User: The target is a DUF6894 family protein from Sphingomonas.

Target sequence: MSRYYFHREGAGDTSDPAGAELPDDGAVREWAKREALILGIEQIRQQGRLVLGSRVTVTDEDGAEVARVCVGDAIEVHE

Starting antibody Fv, numbered sequentially along each chain: VH: QVQLLESGGGLVQPGGSLRLSCAASGFTFDVFVSSWVRQAPGKGLEWVSGIDEVLDTIYYADSVKGRFTISRDNSKNTLYLQMNSLRAEDTAVYYCARSSLSPFAPERKDYWGQGTLVTVSS VL: QSVLTQPPSASGTPGQRVTISCSGSSSYIWYYGVSWYQQLPGTAPKLLIYKNDQRPSGVPDRFSGSKSGTSASLAISGLQSEDEADYYCSAVGQNFAEMVFGGGTKLTVL

Computed backbone of the complex, before any changes:
Amino acid sequence: MSRYYFHREGAGDTSDPAGAELPDDGAVREWAKREALILGIEQIRQQGRLVLGSRVTVTDEDGAEVARVCVGDAIEVHE
Amino acid sequence: QVQLLESGGGLVQPGGSLRLSCAASGFTFDVFVSSWVRQAPGKGLEWVSGIDEVLDTIYYADSVKGRFTISRDNSKNTLYLQMNSLRAEDTAVYYCARSSLSPFAPERKDYWGQGTLVTVSS
Amino acid sequence: QSVLTQPPSASGTPGQRVTISCSGSSSYIWYYGVSWYQQLPGTAPKLLIYKNDQRPSGVPDRFSGSKSGTSASLAISGLQSEDEADYYCSAVGQNFAEMVFGGGTKLTVL
């Protein structure tokens, strides 16, 4: 278990001062993808649009970036 | 108005099976988590199983893993819990709960049913 | 054993302010915040507080929540006889679909 901090960037930045304890990098990437998808859902619901370059970035306790997920990369668009 | 209604509870012998259903009235675009939570008589609340509706991933408490299966039918807006190999300690009121859980949501919506009793006894 | 620790009971008289504590060693309280549920006898839990201090629509402002470090509190001001219930703190577990509950606090209104 290590502590990781999830930040929203690119369309109204929000830092995560508390963080979350997660067991490994796989869990970190899963949580980051989920938050990026939720960010996209909220953009659609509130504004009727997606900001594809907006993203969730994850840092460890040393401030090092360990994951990054853009809304545009998290969604799947099908015809 | 979203309302949840559980059904399928009853009396069953140890080793038996039951299938619980939770029907939702209305359509819920903002539900991100669906869960089963149980409460043994005179005891506290215990999470049993849940679906992360965003990632479409399923999780179980250790106490039920391998015996219980959560599923859903979105066309019927219904959540299910298949309970196999039931034990006396599974005796509880089973609630379904659905939530708009998100760390950044401006408002959280929580929906709970009124529960269905499962009694596991000889 | 609950990851979140609550006192098993609390009491007060009408008009008093009562606090119920919830403590944990987990980051869960910090990331998604603490939620509080009221459970009246024979009923389903009802959400009172989410994200440490936010009230859903319809919850009276005499219910308030706070967090300090790994501890959280529910405060009930102007205590009323209908506040007699079980109160649970809750947090998100290791995954988003997991609800972690405290052991519950039985509040008695004397």

Advisor: All structures and binding effects here are computed predictions, not measurements.

User: The first trial is VL Q94L. This CDR-L3 glutamine only grazes target M1, L22 and W31. Might the variant be expected to bind more poorly?

Advisor: No; it is predicted to bind far better, and becomes the best design so far. Leucine packs against target P23, A27 and W31, with a backbone hydrogen bond to W31. This nonpolar patch probably suits it better than glutamine. The pose also shifts, rearranging CDR-H3 contacts, so the gain may not be purely local.

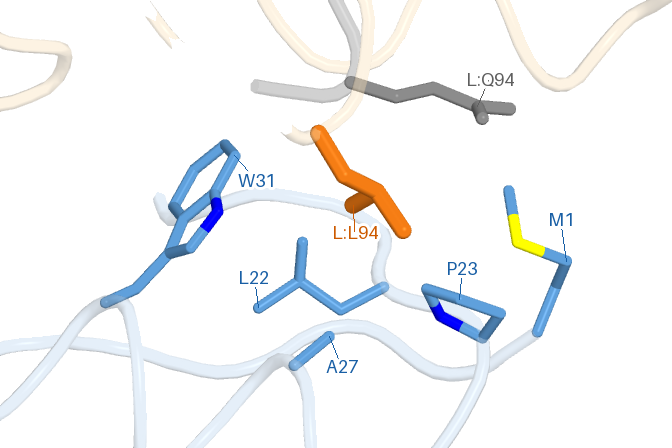
VL Q94L, with the old side chain gray, the new one orange, and target M1, L22, P23, A27 and W31 blue. In every panel, a dashed line is a polar contact in that particular model; the text follows the consensus of the predictions, so the two can differ.

User: Building on that, should I expect VL F96Q to boost binding? The phenylalanine rests against target W31 and R34.

Advisor: No, expect a decline, so phenylalanine stays. Glutamine reaches both residues and adds a hydrogen bond to R34, but that apparently cannot replace a broad aromatic face against tryptophan and arginine.

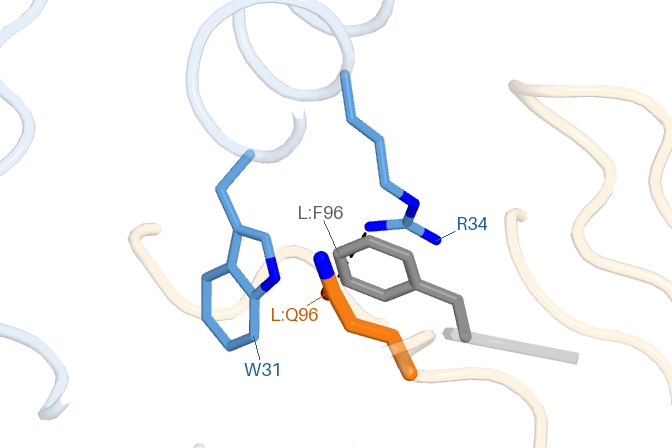
VL F96Q beside target W31 and R34.

User: VL Y31, in CDR-L1, touches target M1, P23 and W31. Does VL Y31D make the binder stickier?

Advisor: No, it is predicted to be less sticky and is dropped. Aspartate forms a salt bridge with target R3 but gives up the tyrosine's packing, which seems to be worth more.

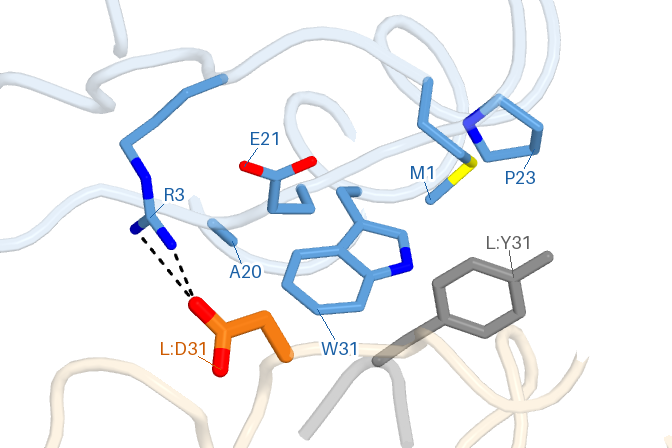
VL Y31D with target M1, R3, P23 and W31.

User: VH F32, in CDR-H1, leans on target I38. Does the VH F32L variant still hold on as well as before?

Advisor: Yes, about as well in the prediction, and the best design so far is unchanged. Leucine also meets I38, suggesting that this contact needs no aromatic ring.

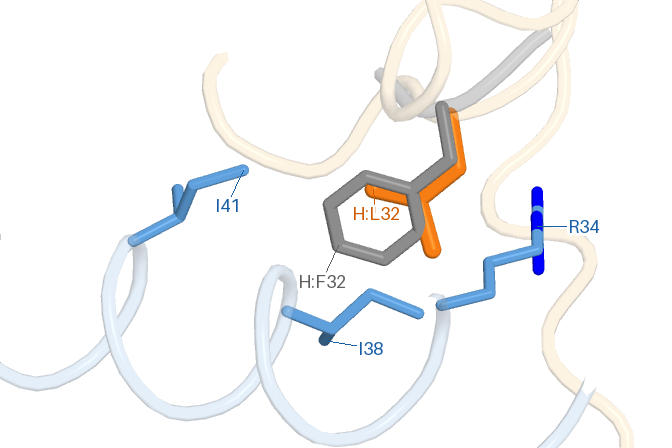
VH F32L near target R34, I38 and I41.

User: The next trial pairs VH D30W with VL L94V. The aspartate brushes target R45, while the leucine covers target P23, A27 and W31. Is the pair expected to increase affinity?

Advisor: No; a decrease is expected, and neither is kept. Tryptophan reaches target I41, while VH F29 loses target R45. Valine retains P23 and the backbone hydrogen bond to W31, but no longer packs against A27 or W31. It may be too short, though either mutation could be responsible.

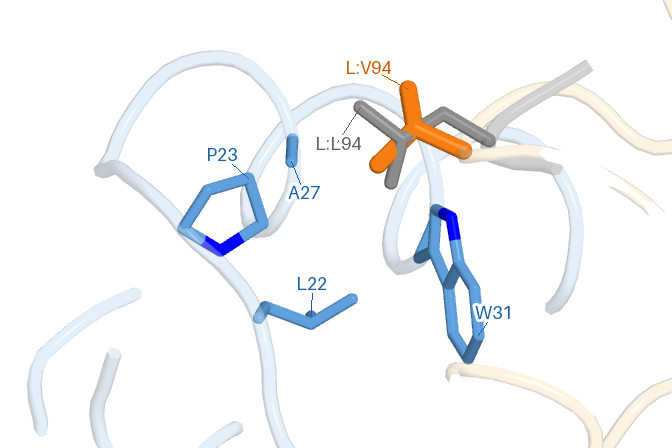
VL L94V with target L22, P23, A27 and W31.

User: Does VL F96I, replacing the ring against target W31 and R34, leave affinity intact?

Advisor: No, predicted affinity drops, so phenylalanine remains. Isoleucine touches R34 but loses W31, which suggests that being hydrophobic is not enough here.

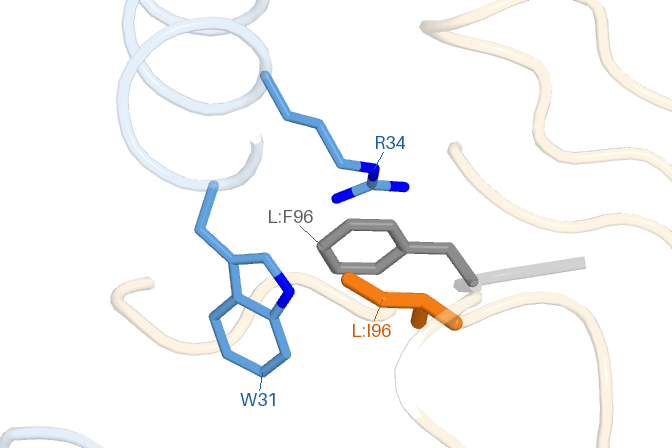
VL F96I beside target W31 and R34.

User: VH P103, in CDR-H3, sits against target W31. Might VH P103L be expected to bind more poorly?

Advisor: No; better binding is predicted, and it joins VL Q94L in the best design so far. Leucine contacts target F6, W31 and E35, with a backbone hydrogen bond to E35. Nearby, VH S102 loses its bond to E35, and VH F104 trades W31 for target H7, R8 and T14. Leucine probably fills the space between strand and helix better, and removing proline frees a backbone NH for hydrogen bonding.

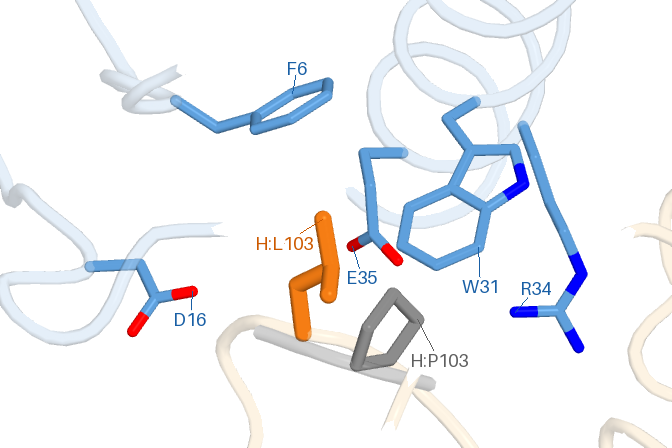
VH P103L among target F6, D16, W31, R34 and E35.

User: Should I expect VH F32E with VH L103G to boost binding? The phenylalanine touches target I38, and the leucine target F6, W31 and E35.

Advisor: No, expect a decline; both are discarded. Glutamate still touches I38, glycine keeps only the backbone bond to E35, and VL K51 loses its salt bridge with target D16. Lost packing and a charge beside isoleucine are both plausible costs, which this trial cannot separate.

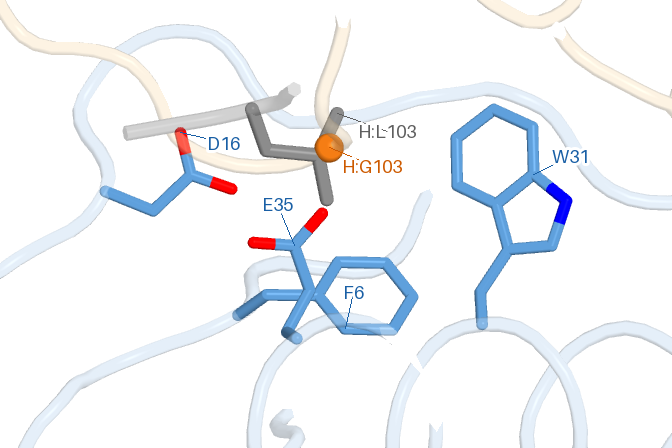
VH L103G with target F6, D16, W31 and E35.

User: Does VH L103F, changing that same leucine against target F6, W31 and E35, make the binder stickier?

Advisor: No, it is modelled as about equally sticky, so leucine stays. Phenylalanine preserves those contacts and extends to target D16, G19 and A20. Leucine may already supply the packing that matters.

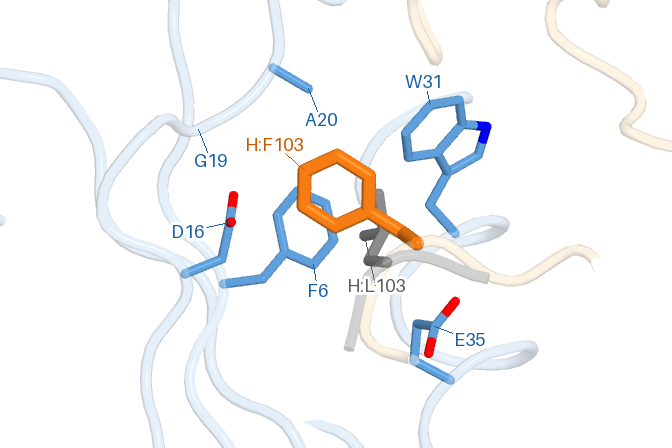
VH L103F among target F6, D16, G19, A20, W31 and E35.

User: With VL F96T replacing the ring on target W31 and R34, does the binder still hold on as well?

Advisor: No, it is predicted to hold on less well, and the mutation is dropped. Threonine touches both residues, but presumably offers too little surface. Elsewhere, VH S102 regains its bond to target E35 and VH F104 loses target D16.

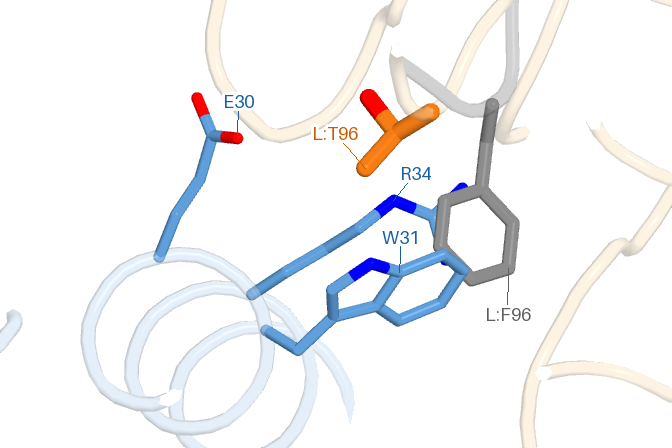
VL F96T near target E30, W31 and R34.

User: VH F29, in CDR-H1, lies against target R45. Is VH F29L expected to increase affinity?

Advisor: No; essentially no change is expected, and phenylalanine is retained. Leucine hardly reaches R45, so this contact probably contributes little.

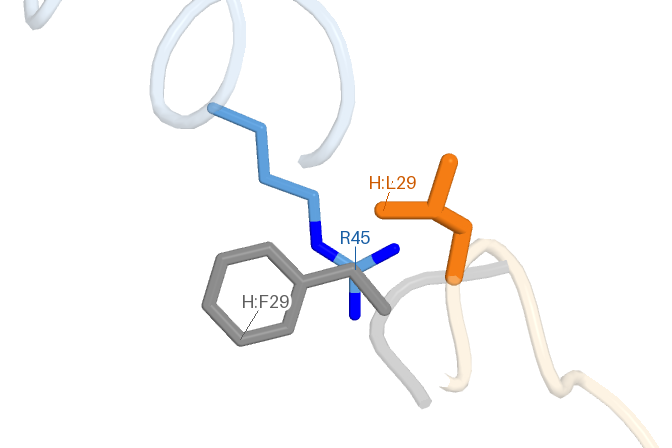
VH F29L near target R45, with the old binder laid onto the new pose.

User: Does VH F32L together with VH L55G leave affinity intact? The phenylalanine contacts target I38, and the CDR-H2 leucine target R34.

Advisor: No, computed affinity drops, and neither is carried forward. Neither new residue keeps a steady contact. VH V54 loses R34 and I38, and VH L101 loses its backbone bond to R34, although CDR-H1 gains other contacts. Since VH F32L alone is neutral in an earlier design, the glycine is the likelier cause, perhaps by loosening the packing around R34.

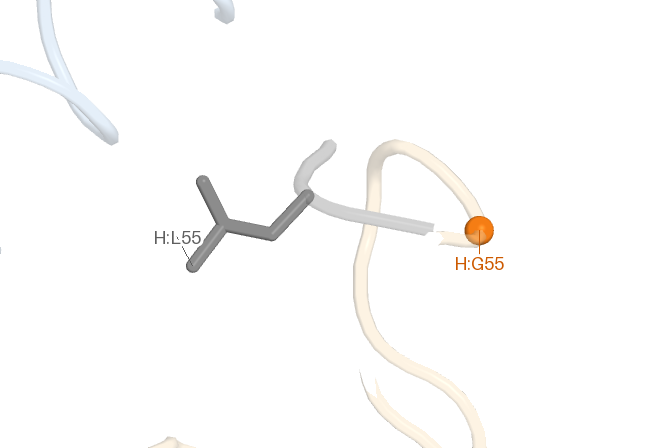
VH L55G, with the old binder laid onto the new pose and no target residue close enough to draw.

User: Now VH F29Y comes with VL Y31L. The phenylalanine touches target R45, and the tyrosine target M1 and W31. Might this variant be expected to bind more poorly?

Advisor: Yes, poorer binding is expected, so both are set aside. VH Y29 keeps R45, while VL L31 keeps W31 and exchanges M1 for target E21 and L22. A preference for a ring at VL 31 would fit the aspartate result too, but neither mutation is isolated here.

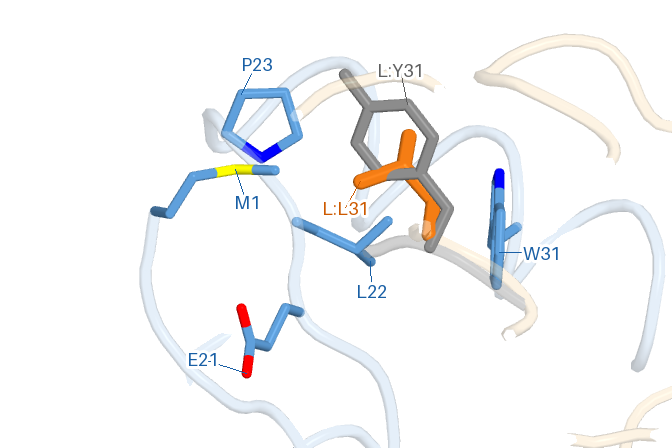
VL Y31L with target M1, E21, L22, P23 and W31.

User: VH D52, in CDR-H2, packs against target R34 and forms a salt bridge with it. Should I expect VH D52W to boost binding?

Advisor: No, expect a large decline; aspartate stays. Tryptophan touches target R34, L37 and I38, but the salt bridge is gone. VH F32 and VH V54 both lose I38, and the latter also loses R34. New CDR-H1 contacts apparently cannot offset the missing charge and disturbed neighbours.

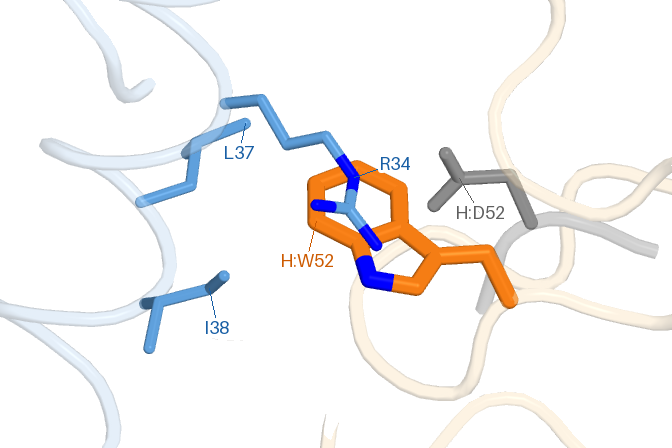
VH D52W beside target R34, L37 and I38.

User: VH F104 spans target F6, H7, R8, T14, S15, D16 and E35, while VL K51, in CDR-L2, forms a salt bridge with D16. Does VH F104L with VL K51R make the binder stickier?

Advisor: Yes, it is predicted to be stickier, and both enter the best design so far. Leucine keeps F6, R8, D16 and E35 and adds a backbone hydrogen bond to E35. Arginine preserves the salt bridge and bonds to the backbone of target G19. VH F32 also gains a backbone bond to target R34. The smaller leucine may let its loop settle, and arginine offers more hydrogen-bond donors, but neither can be credited alone.

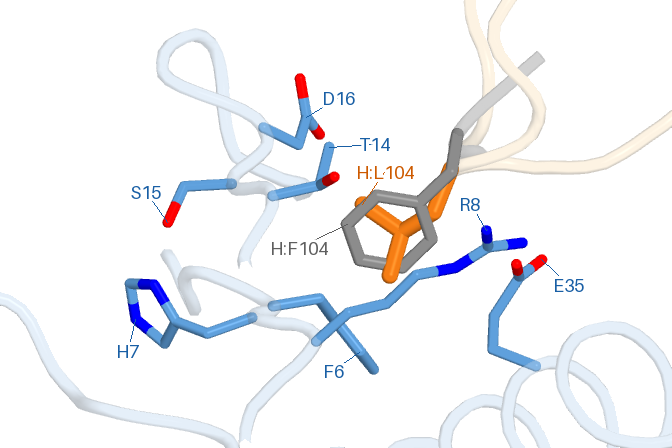
VH F104L among target F6, H7, R8, T14, S15, D16 and E35.

User: Which design is best overall?

Advisor: The one carrying VL Q94L, VL K51R, VH P103L and VH F104L. It is predicted to bind far better than the start, with a confidently modelled interface.

Final sequence: VH: QVQLLESGGGLVQPGGSLRLSCAASGFTFDVFVSSWVRQAPGKGLEWVSGIDEVLDTIYYADSVKGRFTISRDNSKNTLYLQMNSLRAEDTAVYYCARSSLSLLAPERKDYWGQGTLVTVSS VL: QSVLTQPPSASGTPGQRVTISCSGSSSYIWYYGVSWYQQLPGTAPKLLIYRNDQRPSGVPDRFSGSKSGTSASLAISGLQSEDEADYYCSAVGLNFAEMVFGGGTKLTVL

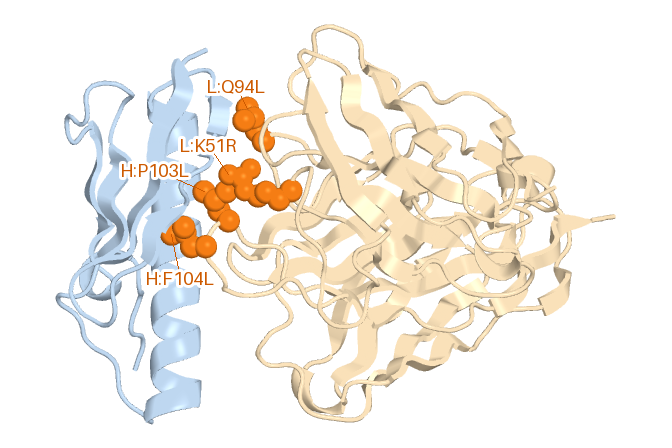
The final complex, with the target pale blue, the binder pale orange and side chains that differ from the start as orange spheres.

User: What does this target want from a binder?

Advisor: The predictions favor nonpolar packing around target W31: leucine at VL 94, phenylalanine at VL 96, tyrosine at VL 31, and leucine or phenylalanine at VH 103. They also favor aspartate at VH 52 opposite target R34, probably supported by VH V54 and VH L55. Near target D16 and E35, VH L104 and VL R51 are favored as a pair. VH 29 and VH 32 each tolerate leucine.

They argue most strongly against trading the R34 salt bridge for bulk. They also discourage giving up the packing around W31, even for a new hydrogen bond or salt bridge.